# Antibody design against protein yippee-like

The target is protein yippee-like from Ustilaginaceae, or possibly one domain of it.

Target sequence: MSSVSSPASSSSSNWSSIPPSSSCAAPIVSMLDWLPESAPRYVCADCGTHLALQDELISKSFSGRDGKAYLFSSTLNTTLGAKEDRHLLTGIHTVCDLACKGCAKTLGWYYCKAWDSSQKYKEGKSIMEKVNLTKVNAW

Starting antibody Fv (heavy chain H: and light chain L:, each numbered sequentially): VH: QVQLKESGPGLVAPSQSLSITCTVSGFSLTDYYVNWVRQPPGKGLEWLGMIYNDGITRYNSALKSRLSISKDNSKSQVFLKMNSLHTDDTARYYCARLTRDSLDYWGQGTTLTVSS VL: DIQMTQSPASLSASVGETVTITCRASGNIKNSLAWYQQKQGKSPQLLVYYASKLADGVPSRFSGSGSGTQYSLKINSLQPEDFGSYYCQHHSRGIITFGGGTKLEIK

Co-folded model of the target and the binder:
């Protein structure tokens, strides 16, 4: 089981590309967690915010609105929207929209509940659509 | 029943500050992002900024030095503050809810006139 | 920042005609585009999100299309209630950008 508890450490200072606002006391990027630069990861294709370790990827065999979607065991720097029930091909699921903390972009969804017992493995896991991700290798 | 409603002072002198309140109902500010947009008379829409469900804020870079957005989740209120007003700030000011990269519900707007 | 160029700036048409409004982005926006209708004196209302998906309650005579840098809103069989202003919108990097608008007037 991997943990995505990255502190706002000295490595986070290397990733700030957003200048601080004169009307705001703190830069927005200081409220984000960062993975080590040596860690293979997925980042937001739109803003570069670190979203998941590559090791958290469970499956590439899902579908989203614009093509492929990837299932992750955990994410960081994301927020959840309101719960919704959706009628999917595999049955009713309760999901939340998943958004990037860095730029508010909707990335995919989080599975709160799967009503079919065969689909319970999805619970507590996140879908992020491939179009919203950039893969960053450590090498 | 999603609703947003803006309230503000209506008329303000140049160089003063603006404070507008957006009161929301039918959804929780801990679940949705709220945006501020203005429209000068006879002109198009201009985005001012947003506040995330967790309180992170983003601003239009051209106006960032004069803007502040905050909220009170328990009162279902979002606040826009703008300093150092100019007559060019005369506009209708809207709050709107962000869902799936778009603004699905808008308030009715409140008119601000900046005039001596 | 992505710039959104909307055309035409104004358009006159008769009831029953089909009209098309376009929005061009300065870079690939990957279908992250919305369309709004604003009737005189009223708030904007969402018509289309994700380039082609109709918002709830929007008549099927409205449709959005496009990809990459070029997107369109089409209104088939124009009705009297369709006159007003139309805006496209993109969201990127925490920034929302509107097109300049298209005023649709009755001929």
């Amino acid at each position: 089981m991997s943990s995505v508890s990255s502190p706002a450490s000295s490595s986070s200072s290397n990733w700030s590309s957003i200048p601080p606002s004169s009307s705001c006391a703190a830069p927005i990027v200081s409220m984000l967690d960062w993975l080590p630069e040596s860690a293979p990861r997925y980042v937001c294709a739109d803003c570069g915010t670190h979203l998941a370790l590559q090791d958290e990827l469970i499956s590439k065999s899902f579908s989203g609105r614009d093509g492929k979607a990837y299932l992750f065991s955990s994410t960081l720097n994301t927020t959840l929207g309101a719960k919704e029930d959706r009628h999917l091909l595999t049955g009713i699921h309760t999901v939340c929209d998943l958004a990037c903390k860095g730029c508010a972009k909707t990335l995919g969804w989080y599975y709160c509940k799967a009503w079919d017992s065969s689909q319970k493995y999805k619970e507590g896991k996140s879908i992020m659509e491939k179009v919203n991700l950039t893969k960053v290798n450590a090498w | 029943q999603v609703q947003l409603k803006e309230s503000g002072p209506g008329l303000v002198a140049p160089s003063q500050s603006l404070s507008i309140t957006c009161t929301v109902s039918g959804f929780s500010l801990t679940d949705y992002y709220v945006n501020w947009v203005r429209q000068p008379p006879g002109k198009g829409l201009e985005w001012l900024g947003m506040i995330y469900n967790d309180g992170i804020t983003r601003y239009n870079s051209a106006l960032k030095s004069r803007l502040s957005i905050s909220k009170d989740n328990s009162k279902s209120q979002v606040f826009l503050k703008m300093n150092s007003l100019h007559t060019d700030d005369t506009a209708r000011y809207y709050c709107a809810r962000l869902t799936r990269d778009s603004l699905d519900y808008w308030g009715q707007g409140t008119t601000l006139t900046v005039s001596s | 920042d992505i710039q959104m160029t909307q055309s035409p700036a104004s358009l006159s048409a008769s009831v029953g005609e089909t009209v098309t409004i376009t929005c061009r982005a300065s870079g690939n926006i990957k279908n992250s585009l919305a369309w709004y209708q604003q009737k005189q004196g009223k708030s904007p209302q969402l018509l289309v999100y994700y380039a082609s998906k109709l918002a709830d309650g929007v008549p099927s005579r409205f449709s959005g299309s496009g990809s990459g840098t070029q997107y369109s809103l089409k209104i088939n069989s124009l009705q009297p209630e369709d006159f007003g202003s139309y805006y496209c919108q993109h969201h990127s990097r925490g920034i929302i950008t509107f097109g300049g608008g298209t005023k649709l007037e009755i001929k």

All structures and binding effects here, however plausible, are computed predictions and not measurements.

## 1. H:D31I

H:D31, in CDR-H1, rests against A82 of the target (target residues carry no prefix). When isoleucine is put in its place, predicted affinity rises, and this design becomes the baseline.

H:I31 lies against G81 instead. Hydrogen bonds from H:Y33 to T79 and from the L:R93 backbone to D46 are lost. The small G81 and A82 offer no countercharge, so removing the carboxylate may lower the cost of shielding this spot from water.

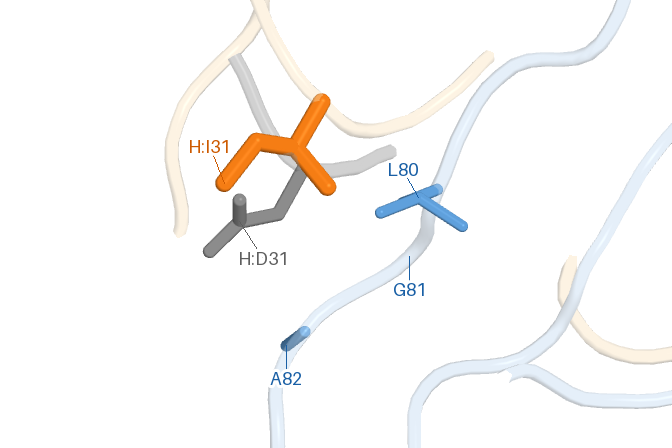
H:D31I near target L80, G81 and A82, with the old side chain in gray, the new one in orange and target residues in blue. Throughout, dashed lines are the polar contacts of just the one model drawn; the discussion ignores those that don't recur across predictions.

## 2. L:Y50L

In the baseline, L:Y50 of CDR-L2 lies against R65 and hydrogen-bonds to it. Changing it to leucine lowers predicted affinity sharply, and the baseline stays.

No reliable pose emerges. Leucine has neither a hydroxyl nor an aromatic face to offer the arginine's guanidinium group, which probably accounts for the loss.

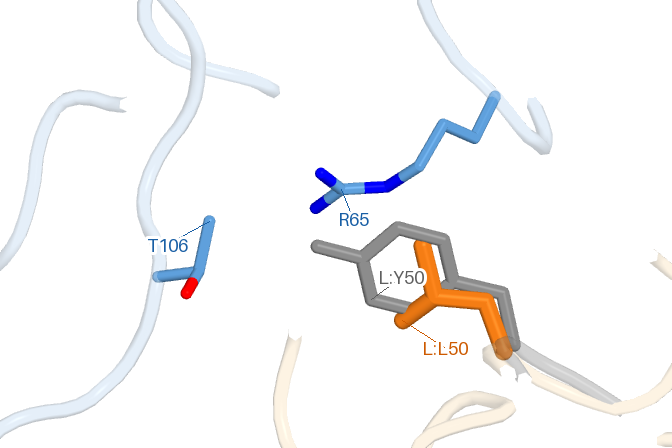
L:Y50L laid onto the earlier pose, with target R65 and T106.

## 3. H:L98F + L:N31I

H:L98 in CDR-H3 only grazes A104, while L:N31 in CDR-L1 contacts D66 and hydrogen-bonds to it. With these mutations, the binder is predicted to hold the target much less firmly, and neither is kept.

The model cannot place the binder with confidence. Phenylalanine may crowd the space near A104, and isoleucine puts a nonpolar group beside an acid, but the two effects cannot be separated.

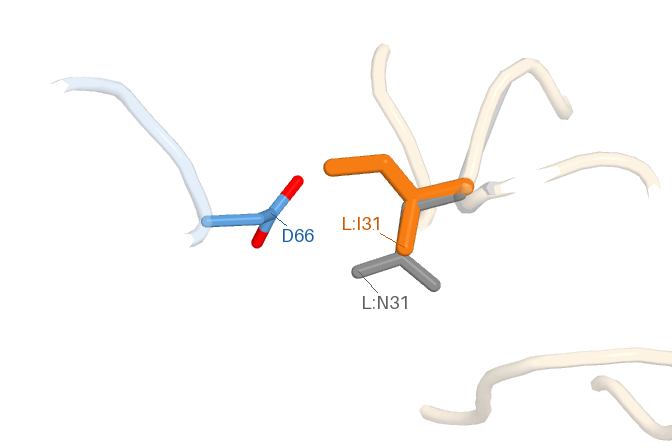
L:N31I laid onto the earlier pose, with target D66.

## 4. H:I31G + L:I95T

H:I31 sits against G81, and L:I95 in CDR-L3 has no persistent target contact. When this pair goes into the binder, predicted affinity rises, giving a new baseline.

H:G31 forms a backbone-to-backbone hydrogen bond with A82, while L:T95 still makes no lasting contact. H:Y33 regains its bond to T79, H:M50 meets A104, and H:Y52 bonds to the K101 backbone but stops packing against C103. The L:N31 bond to D66 disappears, so it seems dispensable. Glycine may let the two backbones approach each other, although neither mutation can be credited alone.

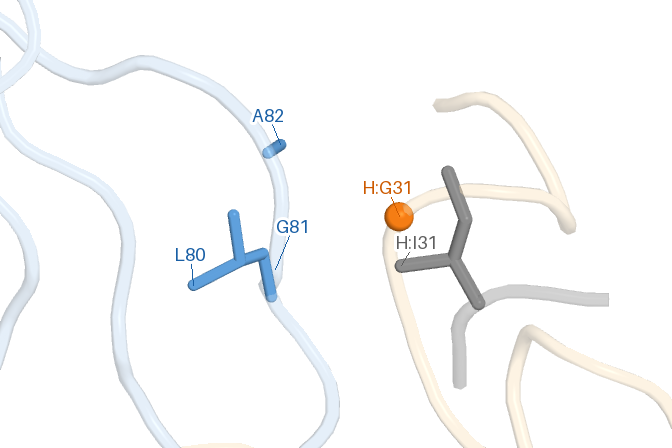
H:I31G beside target L80, G81 and A82.

## 5. L:Y49R + L:S92T

L:Y49 is a framework residue without a steady target contact, and L:S92 in CDR-L3 hydrogen-bonds to D46. These substitutions raise predicted affinity, and both enter the baseline.

L:T92 preserves the hydroxyl and its bond to D46, and L:R49 makes no steady contact either. The H:D101 salt bridge to K105 is lost, as is the packing of L:R93 against D46. These contacts do not explain the gain.

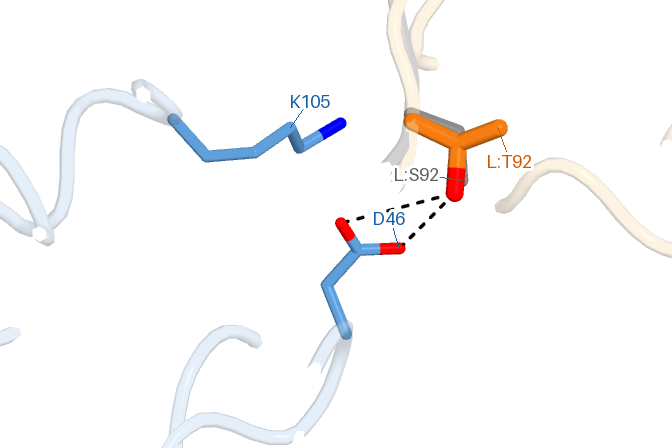
L:S92T with target D46 and K105.

## 6. H:R58F

H:R58 in CDR-H2 leans on I28 and hydrogen-bonds to the G102 backbone. With phenylalanine here, the binder is predicted to hold the target more firmly, and the mutation is carried forward.

The ring covers I28, G102 and C103, and the pose shifts. H:Y52 leaves K101 to lie against T79 and bond to the L80 backbone, while H:Y33 loses its bond to T79. The patch under position 58 is largely nonpolar and adjoins the positively charged K101, so a neutral ring probably suits it better than arginine does.

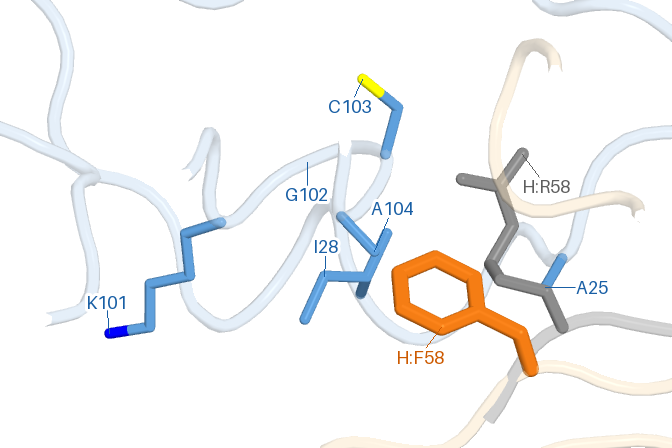
H:R58F with target A25, I28 and K101 through A104.

## 7. L:H91Y

L:H91 in CDR-L3 contacts A104 and K105, hydrogen-bonds to the C103 backbone, and bonds to K105 through its own backbone. When tyrosine replaces it, predicted affinity falls steeply, so design 6 remains the baseline.

L:Y91 retains the C103 bond and the packing but loses the backbone bond to K105. H:F58 comes off I28, and H:D101 stops packing against K105 while gaining a hydrogen bond to T106. The larger ring may fit poorly against this loop and disturb neighboring contacts.

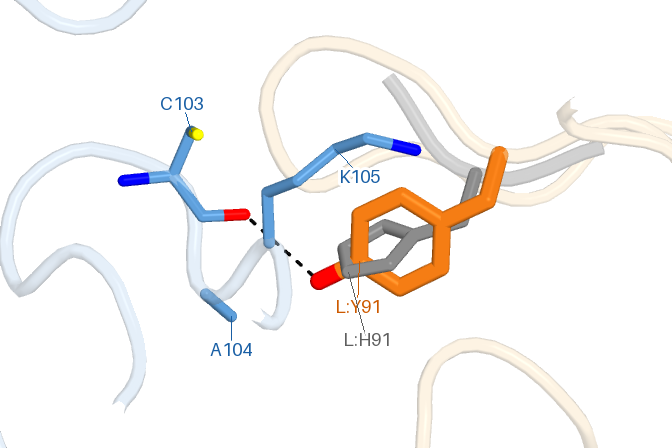
L:H91Y against target C103, A104 and K105.

## 8. H:Y52D + H:I56V

In CDR-H2, H:Y52 lies against T79 and bonds to the L80 backbone, and H:I56 contacts I28 and K101. Modifying both causes a large drop in predicted affinity, and the baseline is unchanged.

The binder adopts a different pose, in which H:D52 forms a salt bridge with K113 and H:V56 has no stable contact. Both side chains shrink, which probably removes packing that holds CDR-H2 at its site. The new salt bridge does not appear to compensate.

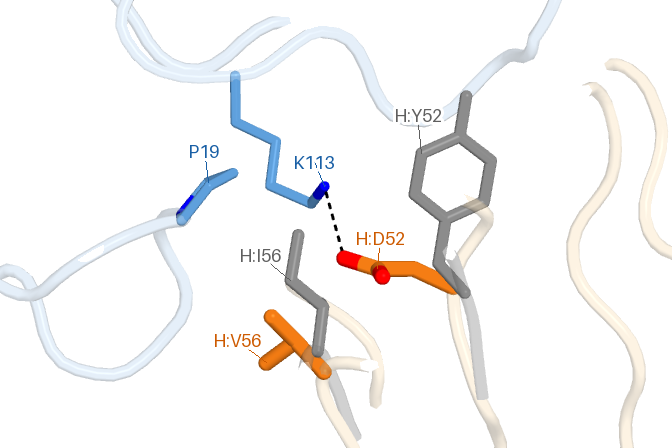
H:Y52D + H:I56V, with the old binder laid onto the new pose, near target P19 and K113.

## 9. H:Y32D

H:Y32 in CDR-H1 sits against A82. With aspartate here, the binder is expected to hold the target far more weakly, and the mutation is dropped.

H:D32 hardly reaches A82, and the pose shifts. H:Y52 trades T79 and L80 for A104 and the K101 backbone, H:Y33 bonds to T79 again, and H:F58 loses G102. The likely cause is the loss of the ring's surface, perhaps compounded by a negative charge near E84.

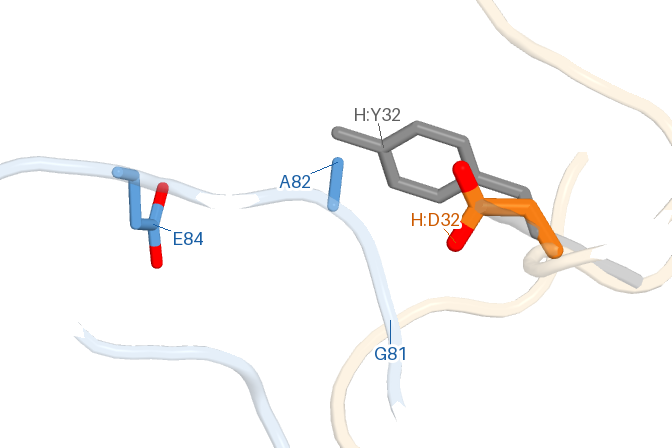
H:Y32D near target G81, A82 and E84.

## 10. H:I56L

H:I56 contacts both I28 and K101. When leucine is put there, predicted affinity holds about steady, and the baseline keeps isoleucine.

The pose shifts, and H:L56 contacts K101 but not I28. A hydrophobic residue of the same size seems adequate here, probably because it can still lie along the aliphatic part of the lysine.

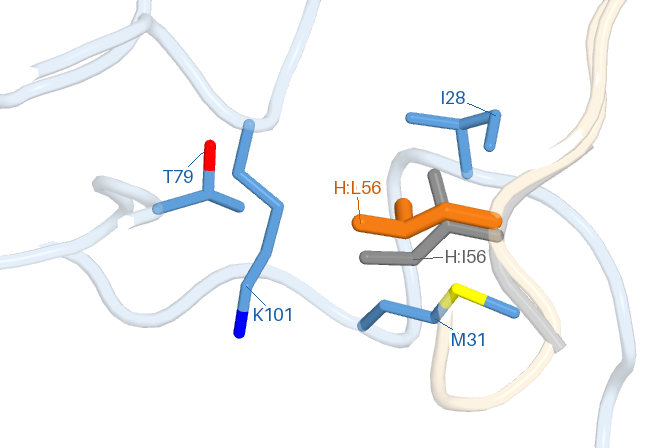
H:I56L among target I28, M31, T79 and K101.

## 11. H:G55Y + H:F58P

H:G55 in CDR-H2 just brushes M31, and H:F58 covers I28, G102 and C103. This pair lowers predicted affinity greatly and is not retained.

In a shifted pose, H:Y55 rests on M31, but H:P58 has no lasting contact. Losing the ring that helped in design 6 is a plausible cause. Replacing a glycine and adding a proline could also distort the loop, so the cost cannot be assigned to either mutation.

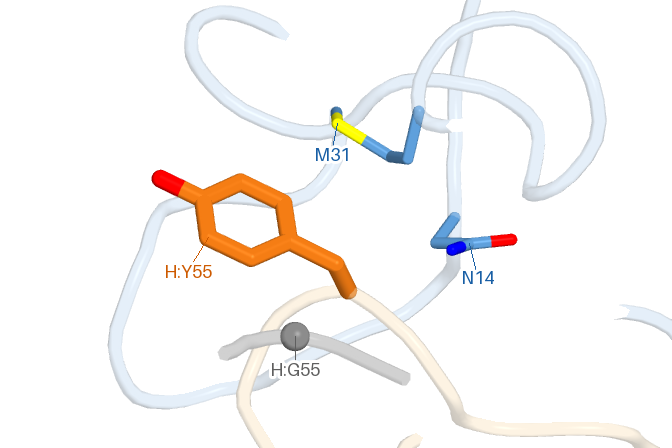
H:G55Y, with the old binder laid onto the new pose, near target N14 and M31.

## 12. H:M50V

H:M50 in CDR-H2 reaches A104. With valine in its place, the binder's predicted hold on the target is much weaker, and methionine stays.

H:V50 makes no steady contact, and the pose shifts. H:Y52 moves from T79 and L80 to A104, H:Y33 bonds to T79, and H:F58 loses C103. Valine is hydrophobic but short and branched, and it probably cannot fill the space that methionine occupies beside A104.

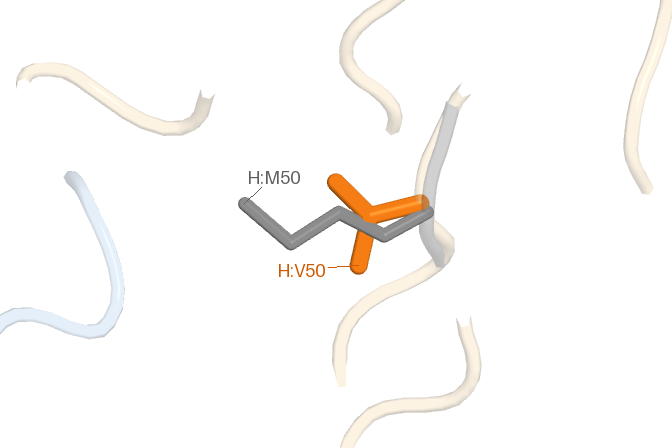
H:M50V, with the old binder laid onto the new pose and no target residue close enough to be drawn.

## 13. H:G31D + L:G94A

H:G31 now touches G81 and A82 only lightly, and L:G94 in CDR-L3 shares a backbone-to-backbone hydrogen bond with C103. When both glycines are replaced, predicted affinity falls sharply, and the baseline stands.

The binder has no dependable pose. Aspartate at H:31 was already less favorable than isoleucine in design 1, although the starting binder accommodated it. Alanine at L:94 may also hinder the backbone geometry needed to meet C103, but that effect is not isolated.

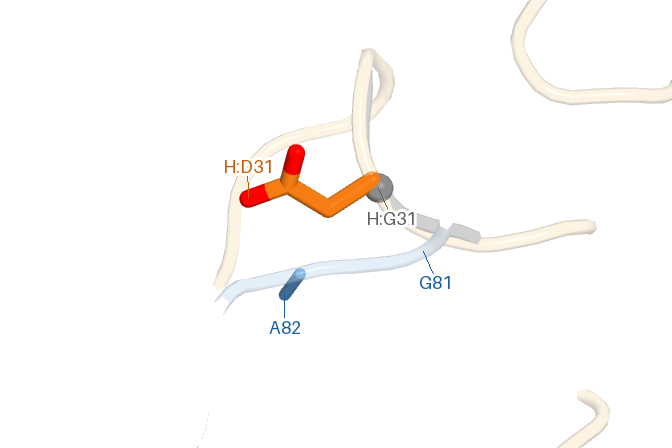
H:G31D laid onto the earlier pose, with target G81 and A82.

## 14. H:Y33F + H:D54S

H:Y33 in CDR-H1 rests on A104, and H:D54 in CDR-H2 has only a glancing contact with M31. These changes reduce predicted affinity substantially, and neither is adopted.

The pose shifts, with H:F33 against T79, A99 and A104 and H:S54 making no steady contact. H:Y52 leaves T79 and L80 for K101 and the backbones of C103 and A104, while H:I56 loses K101. The missing hydroxyl or negative charge may have helped to position the loops, but the contacts do not single out a cause.

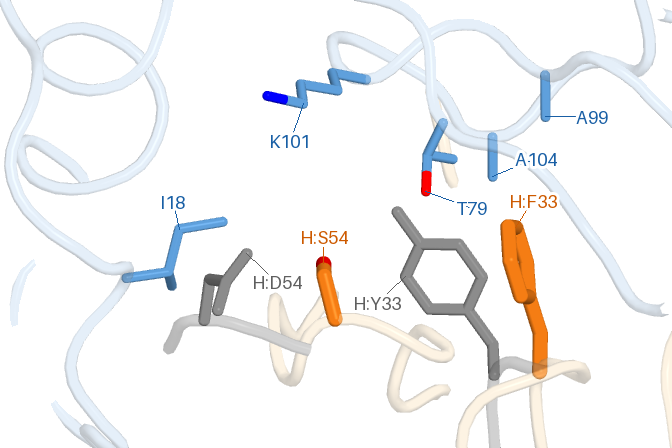
H:Y33F + H:D54S with target I18, T79, A99, K101 and A104.

## 15. H:Y52D + L:T92S

H:Y52 contacts T79 and the L80 backbone, and L:T92 hydrogen-bonds to D46. With this pair, the binder is predicted to hold the target far less firmly, and the baseline is retained.

No trustworthy pose is found. Serine at L:92 bonded to D46 in earlier baselines, whereas H:Y52D also appears in the much weaker design 8. Loss of the tyrosine is therefore the likelier cause, though it is never tested alone.

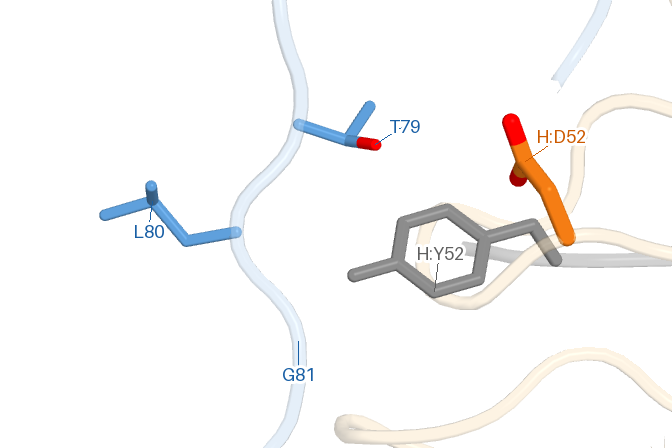
H:Y52D laid onto the earlier pose, with target T79, L80 and G81.

## Final design

The best overall is design 6, which carries H:D31G + H:R58F + L:Y49R + L:S92T + L:I95T. It is predicted to bind far better than the starting antibody, and its interface is modelled with confidence.

Final sequence: VH: QVQLKESGPGLVAPSQSLSITCTVSGFSLTGYYVNWVRQPPGKGLEWLGMIYNDGITFYNSALKSRLSISKDNSKSQVFLKMNSLHTDDTARYYCARLTRDSLDYWGQGTTLTVSS VL: DIQMTQSPASLSASVGETVTITCRASGNIKNSLAWYQQKQGKSPQLLVRYASKLADGVPSRFSGSGSGTQYSLKINSLQPEDFGSYYCQHHTRGTITFGGGTKLEIK

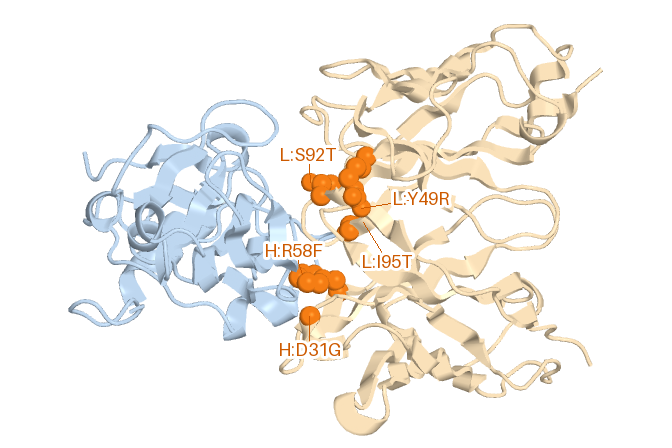
The whole final complex, with the target in pale blue, the binder in pale orange and side chains that differ from the start as orange spheres.

## What the predictions favor

The target's K101–T106 loop is the center of the modelled interface. The predictions favor enclosing it with phenylalanine at H:58, which also covers I28, the long methionine at H:50, and isoleucine or leucine at H:56. H:Y33 adds packing against A104. Histidine is preferred to tyrosine at L:91, and L:G94, L:S32 and H:D101 supply hydrogen bonds to C103, K105 and T106, respectively.

Along T79–A82, the predictions favor tyrosines at H:32 and probably H:52, with an uncharged residue at H:31. At the edges, R65 prefers tyrosine at L:50, and D46 bonds to L:R93 and a small hydroxyl residue at L:92. H:R100 pairs with E84 and D97 despite the nearby R86, although this position is never varied.

The changes to avoid are aspartate facing T79–A82, leucine in place of the ring against R65, a shorter side chain at H:50 and a bulkier one at L:91. Replacing H:G55 or L:G94, or introducing H:L98F, L:N31I, H:Y33F, H:D54S, H:I56V or H:F58P, also calls for caution, though each is seen only in combination. At this site, well-fitted nonpolar packing appears to matter more than preserving every hydrogen bond or salt bridge.